Scientist: This site on an archaeal 4-vinyl reductase 4VR domain-containing protein mixes greasy helical surface with lysines and acidic side chains. How does a minibinder cover the one while accommodating the other? Here are the sequences.

Target: MSLTLSEERSCLYASGDILGKEMAKKLNKVKNVEDFLSEILSKGKDLLSFEYEMTGENEAYIVIKKSIFWEIVDKTSIYKIKKAGCTSERLFLETALRDFFPRAMVLKSGCRAEGDDRCRLKLYLEKID

Starting binder: NIFNLSLDEAEEAVDEILEELADEDDDDFDFDLDEFDEDDFDEDDLIVLALFAFIGYKLGFPKAAKALAKQFKRFIRKYRKK

Backbone model:
């Protein structure tokens, strides 16, 4: 699990991590970022749907369109966990991606829990300095 | 509507998931949650955890569903001792 020191929330962050681990087992022939994103959009669409733009050979920018993690927040009205929605999305993708690229990072670029209209993420296959 | 579960209903659903998945291998899904602040853990957190387990089970993620259901049982026991 790749929680930062600022992520002090409960075990709900584990849902993204654990689902991401199993998601990775369903993916095939992932050789780069675009293969990974295409596989998620095909095989993981019921959990997470997004648009993306390649910003480099080993990096992409993502705009989340639909998210089961946020659907739970929205439908239950348990808003104290809204950061868990954002964190779960990030961990789902990062954990799945790291099964193929162990040094990969998924970083938050925009967050519904912080007032943005959508969650936005940046993916990198190698650590950023 | 699965988003309107009581805690007792959530536990029933989790118990059914664990029965259905008794033979499922979730060894690779070892997840240590001791790092989370247990004082931040209430009934709403348990319901959401059960919902993730249920959704994982229904969407064809049996290893994740079993792992989440096991975490639910661990934390509901601690919650009820309070």

Colleague: The starting binder lays its second and third helices against the target, with loops contributing aromatic rings and acidic groups. All the structures and binding effects here are computed, not measured, and may be mistaken.

Scientist: What does the first round, D28T+L59M, do?

Colleague: It ranks far lower than the start. The binder's loop residue D28 forms a salt bridge with target K25, while L59, in helix 2, rests against target D46 and L47. The swaps remove a charge and replace a branched side chain with a flexible one. The variant has no reliable pose, and either swap could be responsible.

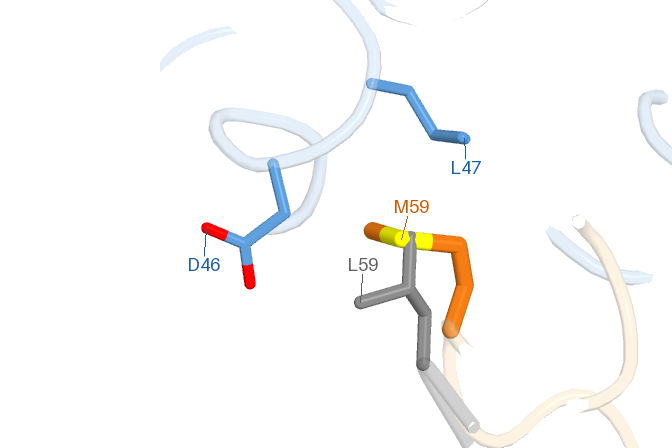
L59M beside target D46 and L47, with the old side chain gray, the new one orange and target residues blue. Only one of the repeated predictions is pictured each time, with dashes for its possible hydrogen bonds; the text follows the consensus of the predictions, so the two can differ.

Scientist: And D42T?

Colleague: That is predicted to be severely damaging. The binder's D42 reaches from a loop to pair with target K80. Neutral threonine cannot make that salt bridge, which may explain why no dependable pose emerges. We keep the starting design.

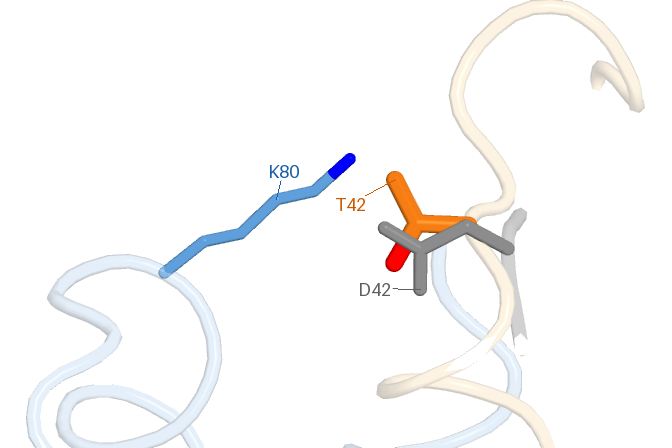
D42T with target K80.

Scientist: How does F3Y fare?

Colleague: It outperforms the start in silico. The binder's F3, in the N-terminal loop, lies against target I72, K75 and T76. Tyrosine keeps those contacts and adds packing and a hydrogen bond with target E71, so a ring with a polar tip seems to suit this edge. The gain comes despite losing the bridge from binder D28 to target K25. This is now the best design so far.

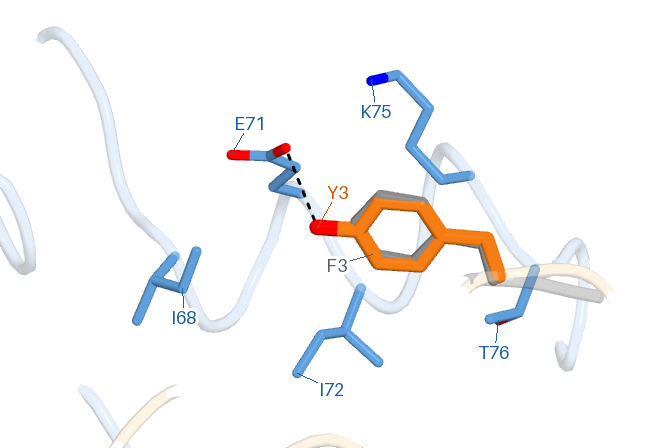
F3Y among target I68, E71, I72, K75 and T76.

Scientist: What happens with F36Y+F52N?

Colleague: Predicted affinity is much lower than for the F3Y design. The binder's F52, in helix 2, fills a largely hydrophobic patch of target L12, S15, L19, F69 and I72. Asparagine hydrogen-bonds to S15 but loses the rest. In the loop, position 36 shifts from target R9 and S10 to S10 and A14. Lost hydrophobic packing at 52 is a plausible cause, though the pair doesn't isolate it.

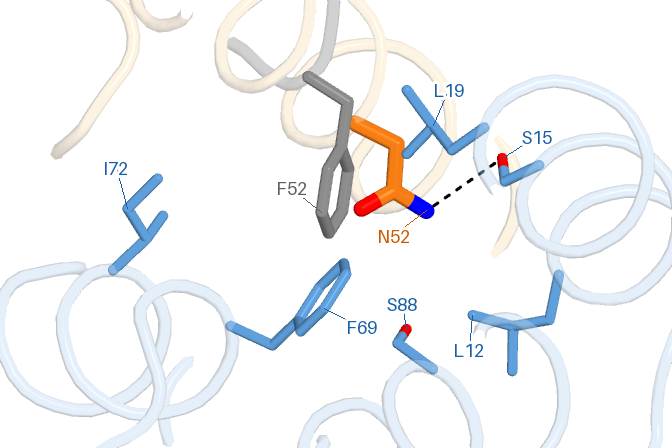
F52N with target L12, S15, L19, F69, I72 and S88.

Scientist: Where does F36L+L59I land?

Colleague: Far below the best design so far in the ranking. Leucine at binder position 36 only grazes target R9, S10 and A14, where the ring sat against R9 and S10. Isoleucine at 59 keeps target L47 but loses D46. Both remain hydrophobic, so shape may be the trouble, at either position or both.

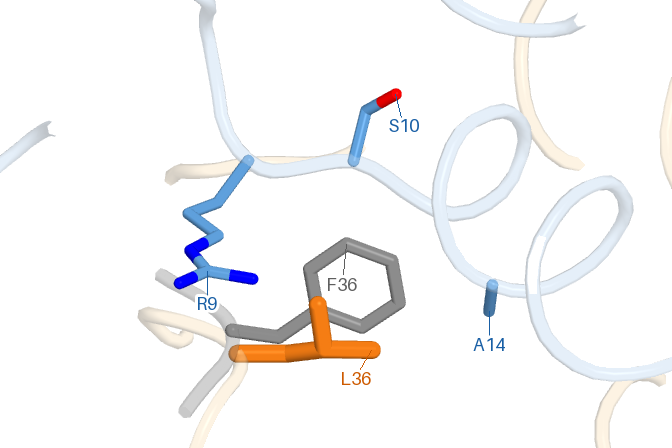
F36L near target R9, S10 and A14, with the old binder superimposed on the new pose.

Scientist: What about F41L+F61E?

Colleague: That pair underperforms badly in silico and yields no trustworthy pose. The binder's loop residue F41 touches target C11. F61, in the loop between helices 2 and 3, nestles among target L19, E22, M23, K26 and L47. Glutamate would put a charge against hydrophobic side chains and near another acid, although the smaller side chain at 41 could contribute too.

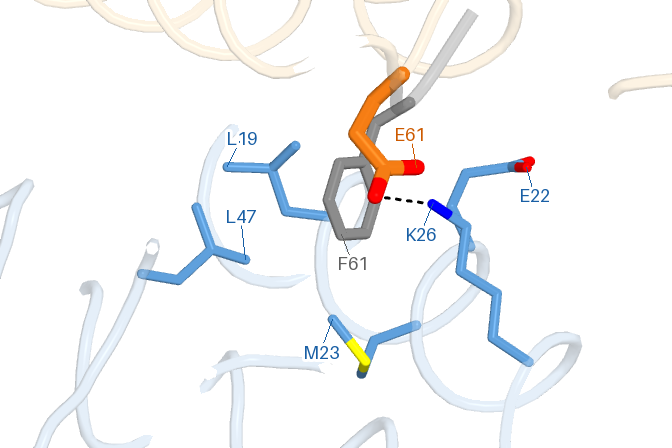
F61E with target L19, E22, M23, K26 and L47.

Scientist: And F52M?

Colleague: It ranks higher. Methionine retains the ring's contacts with target L12, S15, F69 and I72, giving up L19. Elsewhere, binder F36 picks up target L3, and binder D45 loses its bridge to target K80. Those contacts don't clearly explain the gain, but a flexible hydrophobic chain may fit this patch more comfortably. F3Y+F52M becomes the best design so far.

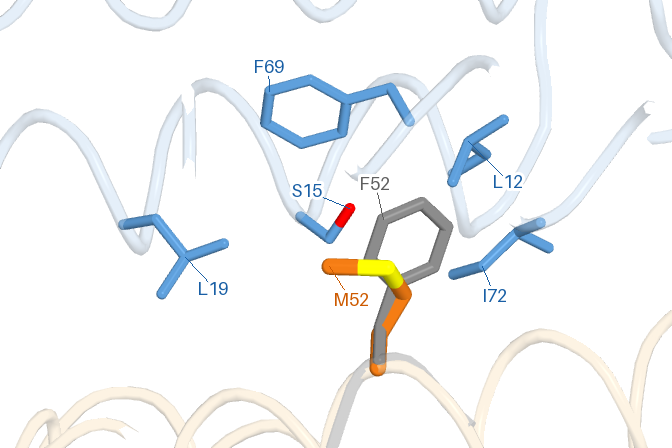
F52M among target L12, S15, L19, F69 and I72.

Scientist: What does F61K do?

Colleague: Predicted affinity falls sharply, and the binder has no convincing placement. Lysine might pair with target E22, but it also brings a charge toward target L19, M23 and L47, beside the positive K26. With both glutamate and lysine faring poorly in their variants, I infer that this pocket favors an uncharged, hydrophobic occupant.

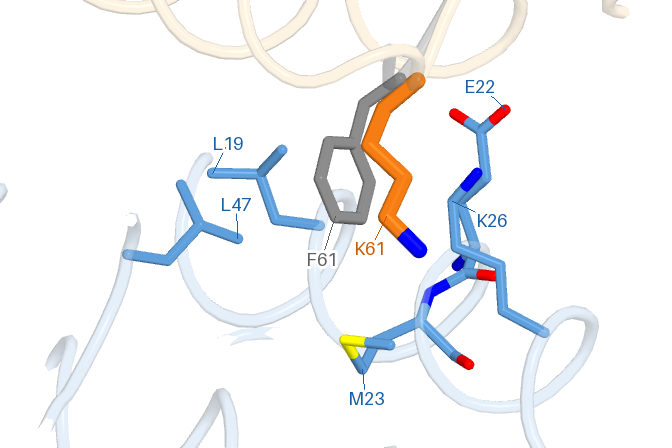
F61K with target L19, E22, M23, K26 and L47, the variant overlaid on the earlier design's pose.

Scientist: How about F36Y alone?

Colleague: It is predicted to be tolerated, with no real gain, so F36 stays. Here the binder's phenylalanine touches target L3 and L5. Tyrosine instead lies along target R9, S10, C11 and A14, hydrogen-bonding to the backbone of S10, C11 and A14. The new bonds may merely offset the lost packing. This also points toward F52N as the problem in the earlier pair, though the background differs.

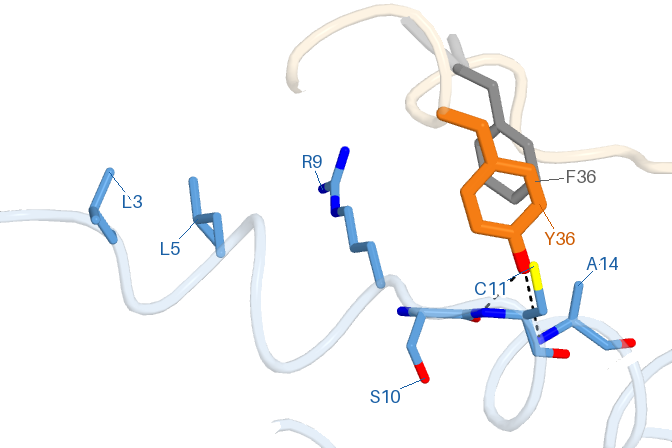
F36Y with target L3, L5, R9, S10, C11 and A14.

Scientist: What comes of L59Q+F61K?

Colleague: The design ranks far lower, with no credible pose. Both swaps put polar groups where the binder had hydrophobic ones, at 59 beside target D46 and L47 and at 61 in the adjoining pocket. F61K alone already causes a large drop, so this says little about glutamine.

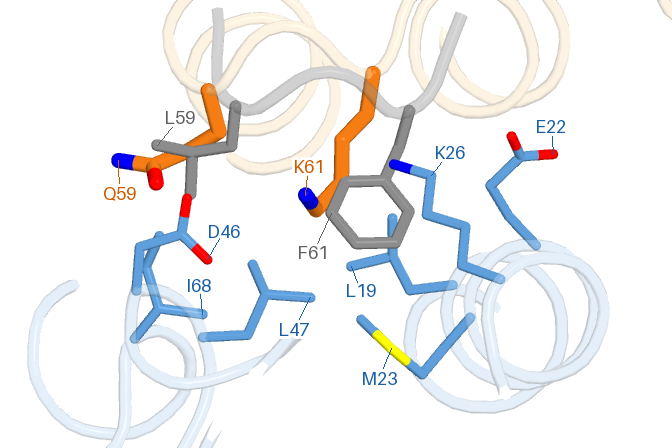
L59Q+F61K with target L19, E22, M23, K26, D46, L47 and I68.

Scientist: And D44E?

Colleague: The ranking is essentially unchanged. The binder's D44, early in helix 2, touches target I78 and K80. The longer glutamate keeps I78 and forms a salt bridge with K80, as does binder D45, while binder F36 loses target L3. The added charge pairing brings no net benefit, perhaps because water competes for it, and the swap is left behind.

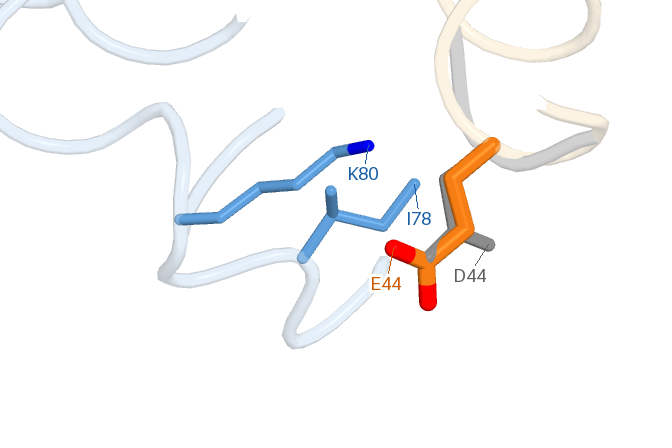
D44E beside target I78 and K80.

Scientist: What is the effect of I17T?

Colleague: It performs about equally in silico and isn't kept. This position in the binder's first helix makes no lasting target contact with either side chain, which fits the neutral result. Binder F36 again lets go of target L3, so that contact looks dispensable.

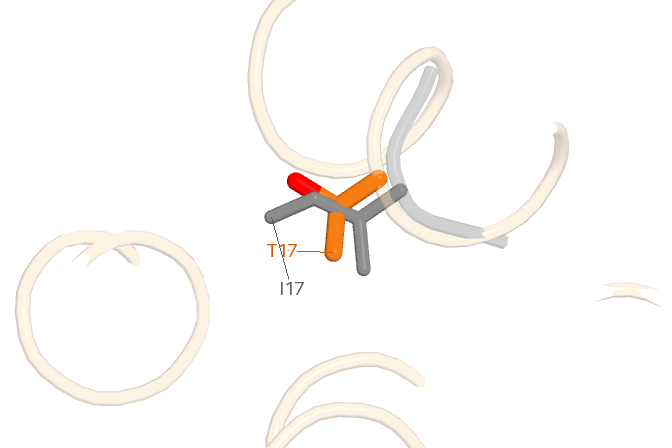
I17T, with no target residue near enough to draw.

Scientist: How does D45E+I55V compare?

Colleague: Predicted affinity stays about level. Both positions are in the binder's helix 2. D45 has no persistent contact in this design, whereas glutamate reaches target S10 and C11 and hydrogen-bonds to the C11 backbone. The shorter valine at 55 keeps target I68 but loses I72. A gain and a loss may cancel, or neither may matter much. We stay with F3Y+F52M.

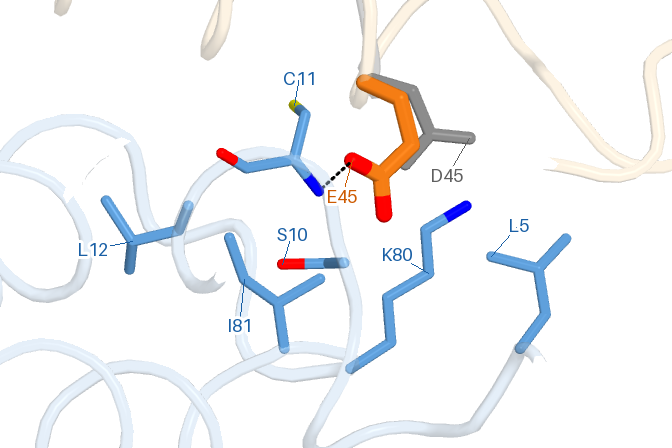
D45E with target L5, S10, C11, L12, K80 and I81.

Scientist: What about F29Y+E35L?

Colleague: Together they are predicted to be advantageous. Both sit in the binder's long loop. E35 touches target S2, but leucine settles against target Y13, A14 and D17, and its backbone hydrogen-bonds to that of target S10. Tyrosine at 29 keeps the ring's contacts with target I18, K21 and E22, losing K25. Binder D45 regains its bridge to target K80, although binder D32 comes close to the like-charged target D17. A better-seated loop could explain the gain, but neither swap can take the credit alone. Both join the best design so far.

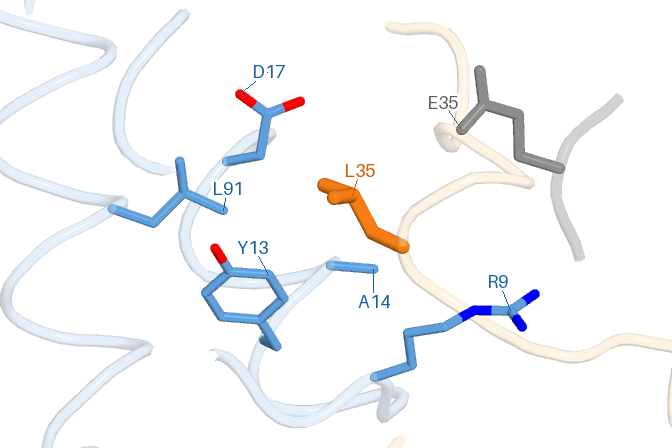
E35L with target R9, Y13, A14, D17 and L91, the old binder superimposed on the new pose.

Scientist: And D44E on this background?

Colleague: Now it ranks lower, so D44 stays. Either acid touches target I78, and this time glutamate makes no bridge to K80. Binder F31 loses target C11, while binder K63 loses a backbone hydrogen bond with target E22 and approaches the positive K25. The local contacts don't explain the drop, but the same swap can evidently fare differently as the design changes.

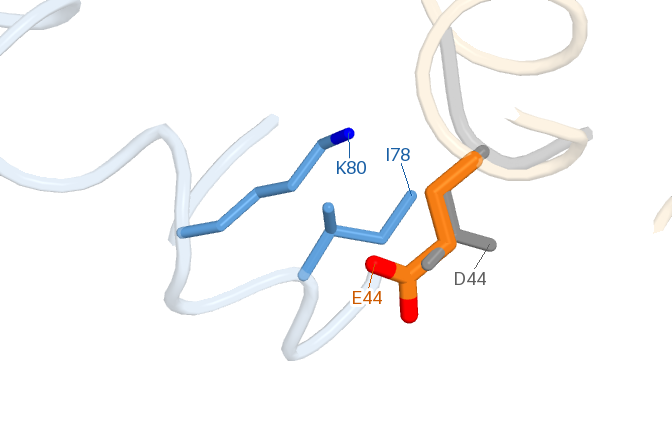
D44E with target I78 and K80.

Scientist: What does F36Y+V48F give?

Colleague: It underperforms the best design so far by a wide margin in silico. The binder's V48, in helix 2, fits against target C11 and L12, whereas phenylalanine reaches L12, I72 and I81. Tyrosine at 36 adds target R9 and A14 to S10 and C11. But the pose shifts: binder F31 loses target C11 and A14, and binder L35 loses its backbone bond to target S10. Since F36Y was tolerated earlier, I suspect the bulk at 48, though that remains unproven.

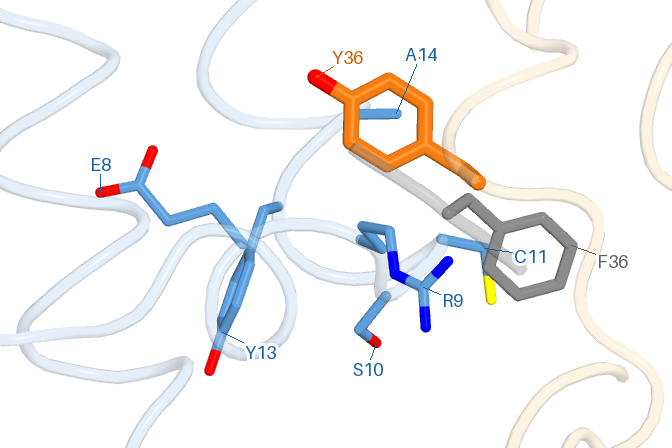
F36Y with target E8, R9, S10, C11, Y13 and A14.

Scientist: Which design is best overall?

Colleague: The one carrying F3Y+F29Y+E35L+F52M. It ranks far higher than the start, and its interface is predicted with confidence.

Final binder: NIYNLSLDEAEEAVDEILEELADEDDDDYDFDLDLFDEDDFDEDDLIVLALMAFIGYKLGFPKAAKALAKQFKRFIRKYRKK

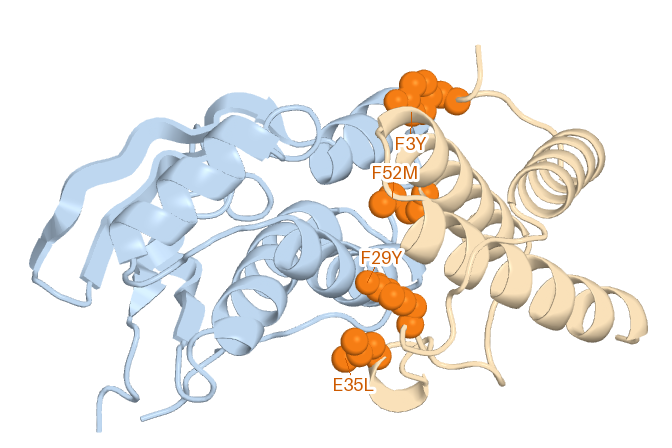
The whole final complex, with the target pale blue, the binder pale orange and side chains that differ from the start as orange spheres.

Scientist: So what does this target want from a binder?

Colleague: The predictions favor a hydrophobic core with well-placed polar groups around it. On the binder, that means methionine at 52 against target L12, F69 and I72, and phenylalanine at 61 among target L19, M23 and L47. At the edges, they favor tyrosine at 3 for target E71 and aspartate at 42 for target K80. In the long loop, Y29 and L35 are favored as a pair, covering target I18, Y13 and A14, and either phenylalanine or tyrosine can serve at 36.

The clearest things to avoid are lysine at 61 and losing the acid at 42. Glutamate at 44 is neutral at best. An acid at 61, a small polar group at 52, a bulky ring at 48 and replacements for L59 are suspect, but appear only alongside other swaps. Extra hydrogen bonds or salt bridges do not by themselves ensure higher predicted affinity, so the designs favored here add them while keeping the hydrophobic core seated.